Engineer: The surface in question is a patch of helices and loops on a cytochrome c family protein from Gemmatimonadaceae, covered by a 91-residue minibinder.

The target sequence is: MRTTLALLLLVAAPLHAQHHHADTAFASMQARGKTAMGVDQYASSHRFDTLADGGRIALVSGRDDSAAVAAIRTHFRTIAAAFARGDFATPGFVHDGPVPGTRVMAEKRSAITYEARDLPRGGELRIRTGDPEARKAIAEFLAFQRREHRSGGRRDD

The binder starts as: MSERDRRYNALSAEEKQKAARKAIRMVVKAVKTAKKPSYRDFKKKIKKIVPANPELLKFLKKFYKKQLKEKRERNGEDEDEDEDEDEDEDE

In silico complex, binder last:
């Protein structure tokens, strides 16, 4: 009699398939969202640099296209304001789970400055802090972003 | 600042991130089920979840429209892009 074994397999299969379906659909949506949110459709490079006093996120257009450059610069101004308020919803929307470093960056937001700066064909977000715990959290956040985006950012500029 | 904005701003970083993921799932569902899409109506629902994040709202608009265009192209449908309105991207 193999009825008990078959019943166990049936129970396990629905649970496994159910989890796999939900995770796959959300992961696909996150990948599409990450591409659109990073303004990657305009970019030839997207860098996440850890610096001694904080860090830098830089994005440069692959085309000499004033509309693309303006969109990149607007993006950085918007996230500078959001991060200054401790709002990291944008990075979190492309990651299933807490985004590394953002809890401390939000808690210590009064010790962190975010500045959107123009670059040739693009822009950057400059991140500065004198707080050692905030600096560590920023480094963790930027390291995570480098892994997710596979950028060419450097630790010590 | 609205009371809705105040409640959102009081959320922890993790709670704001969860709200963003909820908003993305709502976009996926709306694209799947929409018969006559209107971003204006959908935007009202999204603003209840992530009201004080204009970059995320702008992304969700572009993502919603892109997904609907791809769905229409797969179904062989062609027409009315965003005839009900044009949305500015500067604010």
């Amino acid at each position: 009699m193999r009825t008990t074994l078959a019943l166990l397999l049936l129970v396990a299969a629905p649970l496994h398939a159910q989890h796999h379906h939900a995770d796959t659909a959300f992961a696909s949506m996150q990948a599409r969202g990450k591409t659109a949110m990073g303004v990657d459709q305009y970019a030839s490079s997207h860098r996440f640099d850890t610096l001694a006093d904080g860090g830098r996120i830089a994005l440069v257009s692959g085309r000499d296209d004033s509309a693309a450059v303006a969109a990149i610069r607007t993006h950085f101004r918007t996230i500078a304001a959001a991060f200054a308020r401790g709002d990291f919803a944008t990075p979190g929307f492309v990651h299933d789970g807490p985004v590394p470093g953002t809890r401390v960056m939000a808690e210590k937001r009064s010790a962190i400055t975010y500045e959107a700066r123009d670059l040739p064909r693009g822009g950057e977000l400059r991140i500065r802090t004198g707080d050692p715990e905030a600096r560590k959290a920023i480094a963790e956040f930027l390291a995570f972003q480098r892994r997710e985006h596979r950028s060419g950012g450097r630790r010590d500029d | 600042m609205s009371e809705r904005d105040r409640r959102y701003n009081a959320l922890s970083a993790e709670e704001k991130q969860k709200a963003a993921r909820k908003a993305i799932r709502m976009v996926v569902k709306a694209v799947k089920t929409a018969k006559k899409p209107s971003y204006r109506d959908f935007k009202k629902k999204i603003k209840k979840i992530v009201p004080a994040n204009p970059e995320l709202l702008k992304f969700l608009k572009k993502f919603y429209k892109k997904q609907l265009k791809e769905k229409r192209e797969r179904n062989g449908e062609d027409e009315d892009e965003d005839e009900d309105e044009d949305e500015d991207e500067d604010e």

What lies in that patch?

Analyst: The target's helices present R32, A36, T78, A89, F93 and T102, and its loops add D87 and V99. The binder meets them mostly with helices 2 and 4. All structures and binding effects here come from computation, not measurement.

Engineer: The first trial is L56F, in the binder's helix 4, where leucine rests against the target's F93. What happens?

Analyst: Predicted binding is reduced, and the variant has no reliable docked position. Phenylalanine keeps the hydrophobic character, so its bulkier, rigid ring may be the difficulty. The starting design remains the running best.

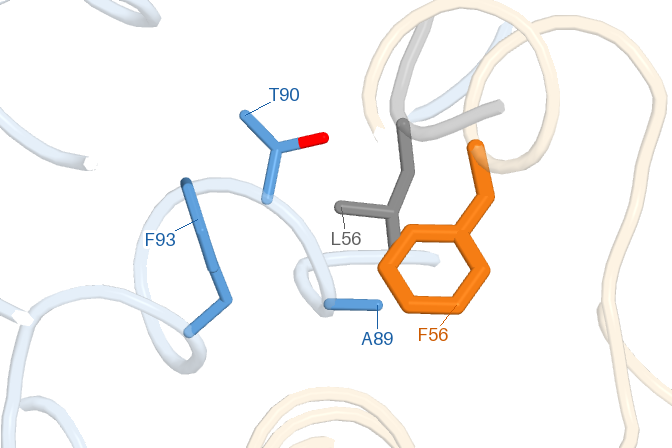
L56F is overlaid on the earlier pose near target A89, T90 and F93, with the old side chain gray, the new one orange and target residues blue. Only one of the repeated predictions is pictured each time, with dashes for its possible hydrogen bonds; the text follows the consensus of the predictions, so the two can differ.

Engineer: What about L56Y, replacing the same leucine against target F93?

Analyst: Predicted binding is greatly reduced, again without a dependable pose. Tyrosine adds a hydroxyl to the ring, and burying that group without a hydrogen-bond partner could add to the cost.

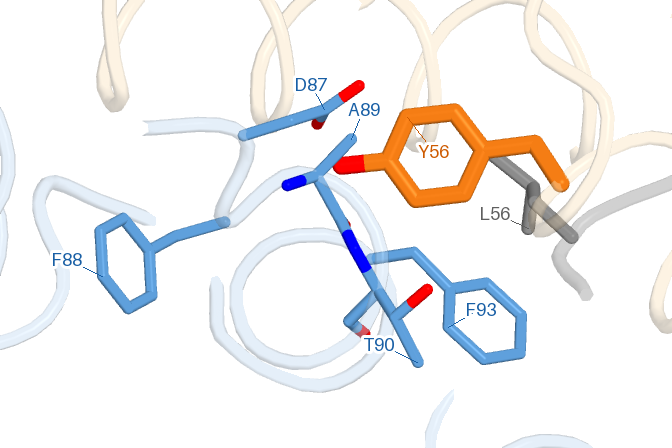
L56Y is overlaid on the earlier pose near target D87, A89 and F93.

Engineer: Further along helix 4, the binder's F63 lies against target R32. How does F63M fare?

Analyst: It sharply reduces predicted binding and leaves the docking uncertain. Flexible methionine probably cannot replace the flat face that an aromatic ring offers an arginine.

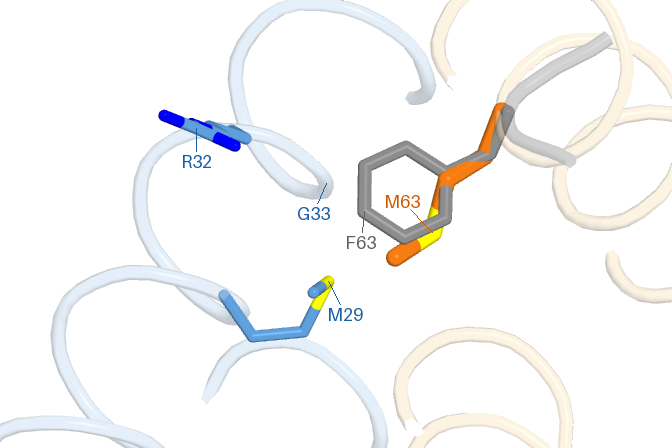
F63M is overlaid on the earlier pose near target M29, R32 and G33.

Engineer: Next is Y8N/F63W. Y8, in helix 1, hydrogen-bonds to target D87, and F63 meets target R32.

Analyst: Predicted binding is much reduced, with no trustworthy pose. Asparagine may be too short to reach D87, or tryptophan too large for its site, but the two effects cannot be separated.

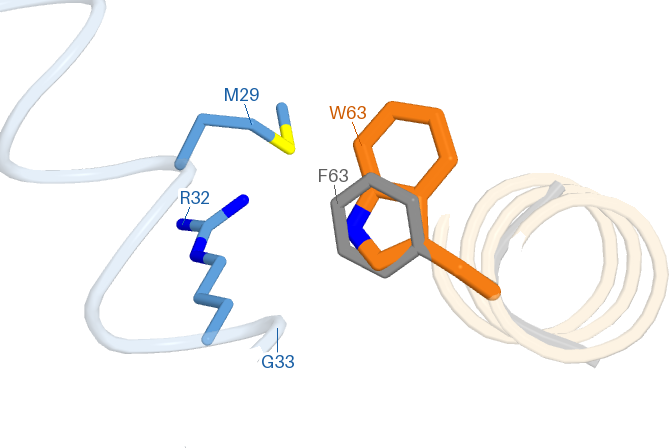
F63W is overlaid on the earlier pose near target M29, R32 and G33.

Engineer: F59Y/R74L makes two changes in helix 4. F59 sits against target A36 and F93, while R74 has no lasting contact with the target.

Analyst: Predicted binding is greatly improved, and this becomes the running best. The binder shifts, and Y59 touches target T35, A36, T90 and F93, with a hydrogen bond to the A36 backbone. L74 stays off the interface. The tyrosine is a tempting explanation, but this trial cannot credit either change alone.

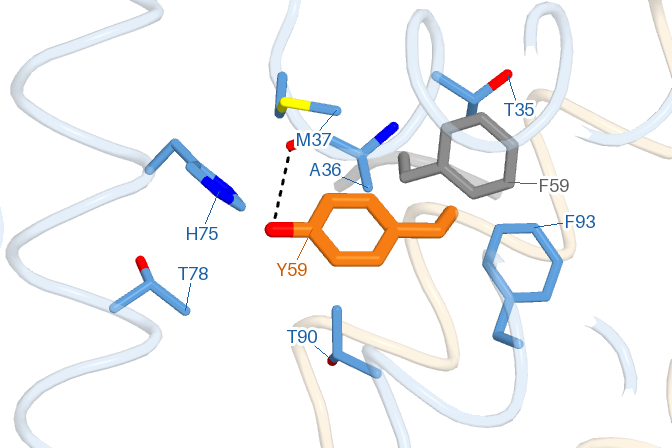
F59Y is shown with target T35, A36, T90 and F93.

Engineer: Building on that design, what does K18E do? This helix 2 lysine makes no consistent contact with the target.

Analyst: The result is strongly reduced predicted binding. E18 makes no steady contact either, but the binder's Y8 loses its packing on target D87, and its A20 loses target A89. Reversing the charge might disfavor approach to the target's acidic loop residues, though the contacts do not establish a cause.

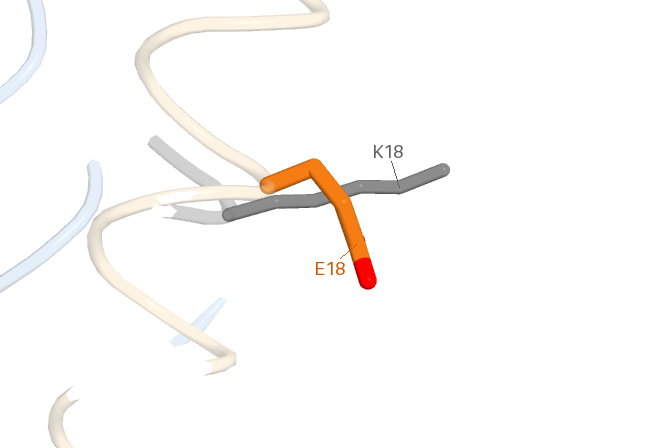
K18E is shown with no target residue close enough to draw.

Engineer: V27A is also in helix 2, and the valine likewise has no regular target contact.

Analyst: Predicted binding is greatly improved, so A27 joins Y59 and L74 in the running best. The alanine stays clear of the target, and the binder's I24 loses its contact with target R32, so the contacts do not explain the gain. Alanine favors helices more than valine does, which may help the binder hold its shape.

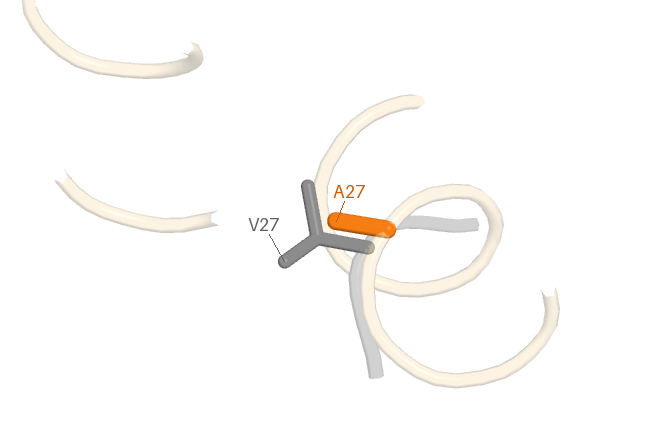
V27A is shown with no target residue near enough to appear.

Engineer: Now A20Y/R21T, in the same helix. A20 nestles against target A89 and F93, and R21 lies along target D96 and G97.

Analyst: Predicted binding is heavily reduced, and no convincing pose emerges. Tyrosine may overfill the space around the alanine, while threonine gives up arginine's reach and charge. Either or both could be responsible.

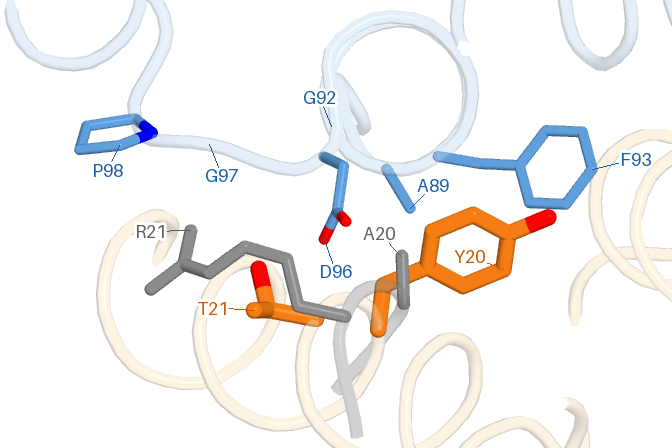
A20Y/R21T is overlaid on the earlier pose near target A89, F93, D96 and G97.

Engineer: The binder's R25, a turn further on, forms a salt bridge with target D96. What comes of R25N?

Analyst: It greatly reduces predicted binding. N25 has no steady contact, and the binder's I24 also loses D96. New contacts appear, including a salt bridge from binder E55 to target R85, but do not compensate. A short, neutral amide apparently cannot hold this acidic loop as arginine does.

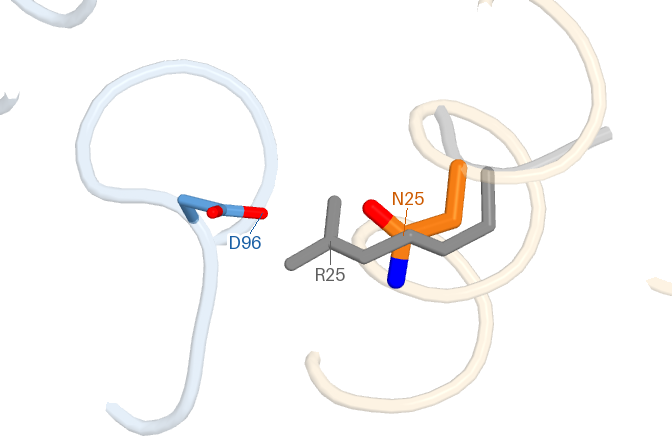
R25N is shown with target D96.

Engineer: How about L56R? In the running best, that leucine touches both A89 and F93 of the target.

Analyst: Predicted binding is severely reduced, and the binder finds no well-defined placement. A long, charged side chain is probably costly to bury between these nonpolar residues.

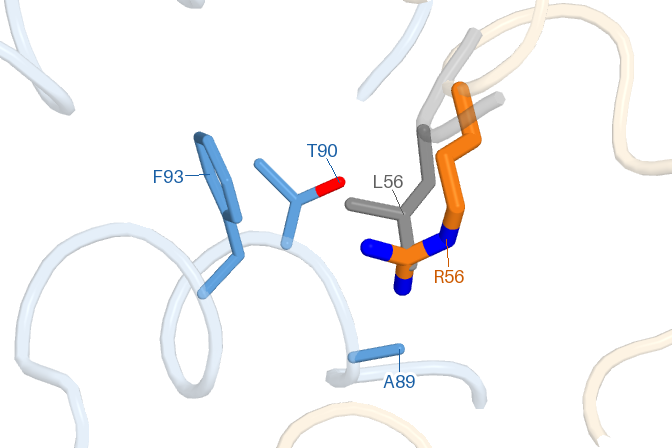
L56R is overlaid on the earlier pose near target A89, T90 and F93.

Engineer: A20I changes the helix 2 alanine that faces target A89 and F93.

Analyst: Here predicted binding is much reduced. The binder adopts a different pose, with I20 against target A36 and F93. The original arrangement seems to leave room for little more than a methyl group, which would also fit the result with A20Y/R21T.

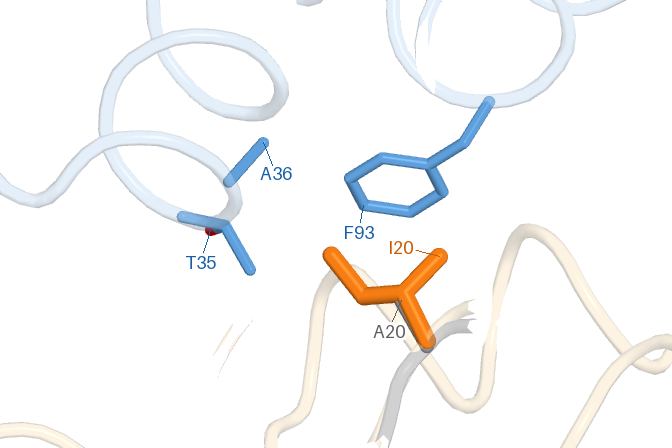
A20I is shown near target T35, A36 and F93, with the old binder overlaid on the new pose.

Engineer: And I24A? The isoleucine, also in helix 2, contacts target F93 and D96.

Analyst: Predicted binding is reduced. A24 still touches F93, and the binder's A20 and R21 pick up target G92. However, the salt bridge from binder R25 to target D96 disappears, as do contacts from binder L56 and Y59 to target A89 and T35. Isoleucine's bulk may help seat the neighboring residues.

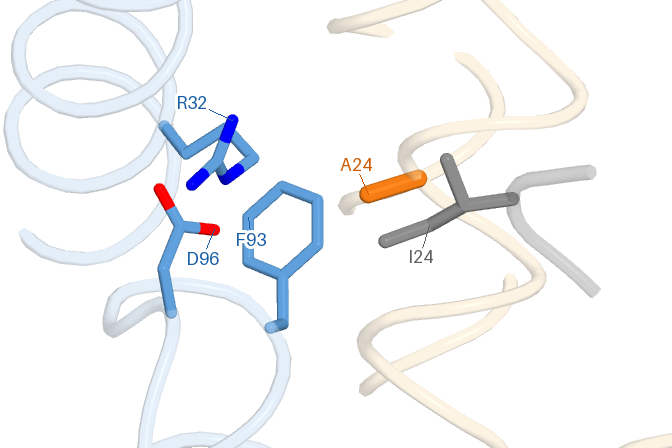
I24A is shown with target R32, F93 and D96.

Engineer: Back in helix 4, F63 now lies against target R32 and F93. What does F63L give?

Analyst: It gives greatly reduced predicted binding. L63 has no steady contact, and the pose shifts. The binder's E55 gains hydrogen bonds to target H75 and T90, but its Q17 loses target V99 and its A13 loses target T102. As with methionine, being hydrophobic seems insufficient without phenylalanine's shape.

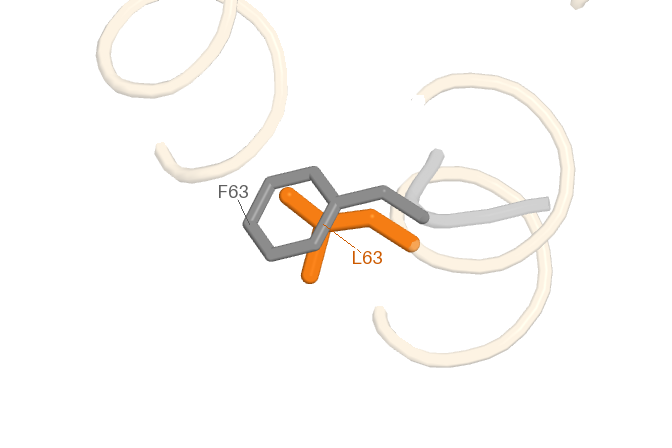
F63L is shown with the old binder overlaid on the new pose and no target residue close enough to draw.

Engineer: R21N/L56H involves both helices. R21 contacts target D96 and G97, and L56 contacts target A89 and F93.

Analyst: Predicted binding is sharply reduced. The binder docks differently, with N21 only grazing target A36, T78 and T90, and H56 against target T35. Losing a positive charge near D96 and putting a polar ring in leucine's place could both matter, and neither is isolated.

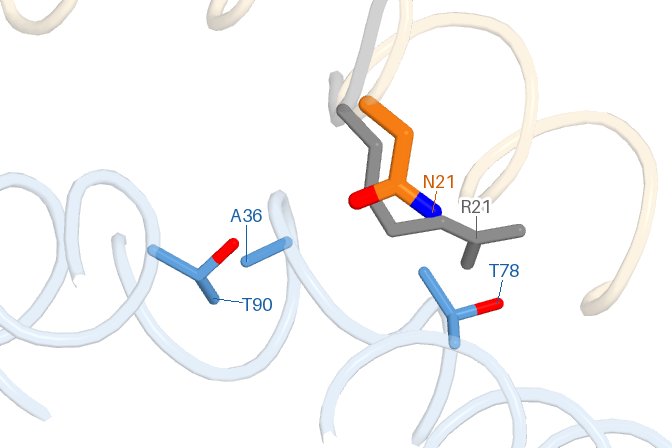
R21N is shown near target A36, T78 and T90, with the old binder overlaid on the new pose.

Engineer: Y59F restores the original residue. The tyrosine touches target T35, A36, T90 and F93 and hydrogen-bonds to the A36 backbone.

Analyst: Predicted binding is greatly reduced. F59 touches the same residues but lacks the hydrogen bond, and the binder's L56 loses target A89. This isolates position 59, suggesting that tyrosine contributed to the earlier gain and that an aromatic ring here benefits from that polar anchor.

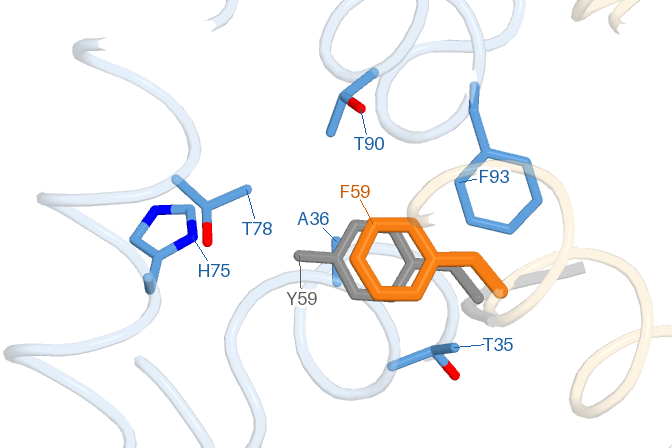
Y59F is shown with target T35, A36, T90 and F93.

Engineer: What about Y59I, replacing that tyrosine, with its packing and its bond to target A36, by a branched side chain?

Analyst: Predicted binding is improved, and I59 enters the running best. It touches only target A36 and F93, so the hydrogen bond is not essential. The binder's E14 gains target P98, and its Q17 packs against target F88 and hydrogen-bonds to that backbone. Meanwhile, binder I24 loses target D96 and binder K62 loses target T35. A smaller side chain may let the binder settle better than either ring does.

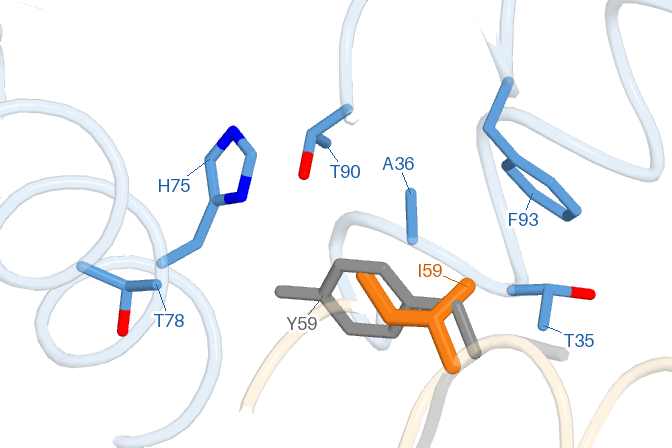
Y59I is shown with target T35, A36, T90 and F93.

Engineer: K66A removes a helix 4 lysine that just brushes target A31 and T35.

Analyst: Predicted binding is essentially unchanged, and the running best keeps K66. A66 has no steady contact, so the lysine's glancing touch probably contributes little.

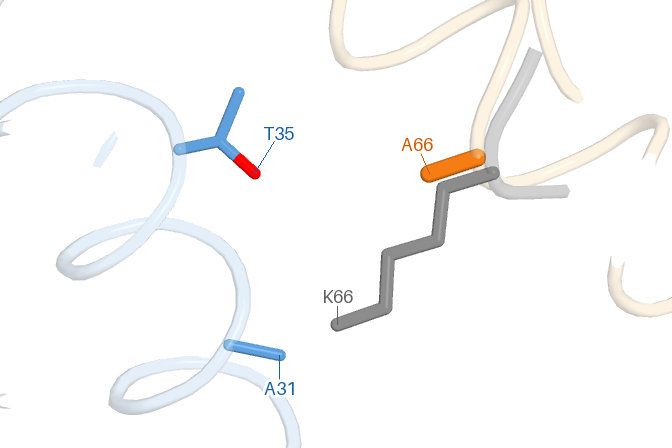
K66A is shown with target A31 and T35.

Engineer: What does L56N do, in place of the leucine against target A89 and F93?

Analyst: Predicted binding is greatly reduced. N56 keeps F93 but not A89. The binder's A20 and R21 gain target G92, while its A13 and E14 lose target T102 and P98, and its Q17 loses the bond to target F88. Asparagine is roughly leucine's shape but polar, so the site appears to need hydrophobicity as well as fit.

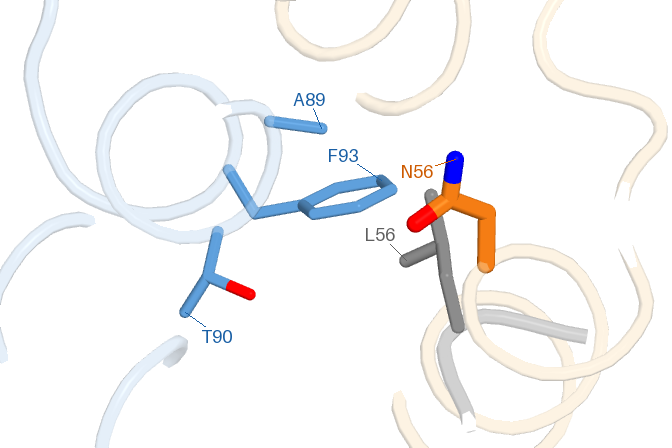
L56N is shown with target A89, T90 and F93.

Engineer: Which design is best overall?

Analyst: The one carrying V27A/F59I/R74L. Its predicted binding is greatly improved over the start, and its interface is modelled with confidence.

Its sequence is: MSERDRRYNALSAEEKQKAARKAIRMAVKAVKTAKKPSYRDFKKKIKKIVPANPELLKILKKFYKKQLKEKRELNGEDEDEDEDEDEDEDE

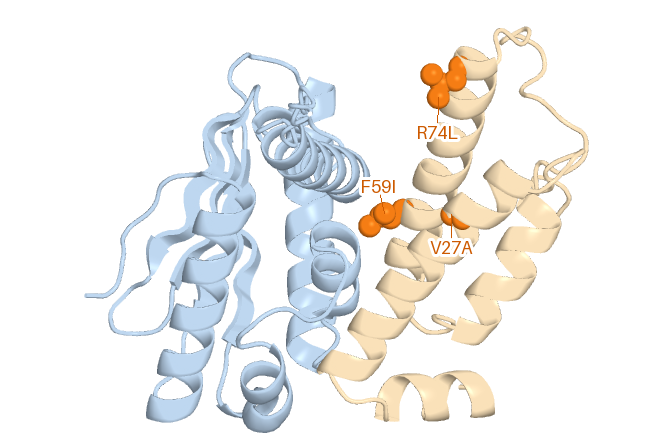
The final complex has the target in pale blue, the binder in pale orange and the side chains that differ from the start as orange spheres.

Engineer: So what does this target want from a binder?

Analyst: The predictions favor a closely fitted hydrophobic cluster around the target's F93, made of binder A20, I24, L56, I59, L60 and F63. They prefer a tiny side chain at 20, more bulk at 24, leucine at 56 and phenylalanine at 63. At 59, isoleucine leads tyrosine, which leads phenylalanine.

Polar contacts surround that cluster. Binder R25 pairs with target D96, with R21 alongside, though R21 is never changed alone. Binder Y8 and N53 hydrogen-bond to target D87, and binder Q17 to target T102 and the F88 and V99 backbones, but their individual worth is untested. Away from the target, alanine is favored at 27, while the contribution of L74 is unknown.

The changes to avoid, by these predictions, are rings or polar groups at 56, added bulk at 20, aliphatic replacements at 63, loss of the arginine at 25 and a negative charge at 18.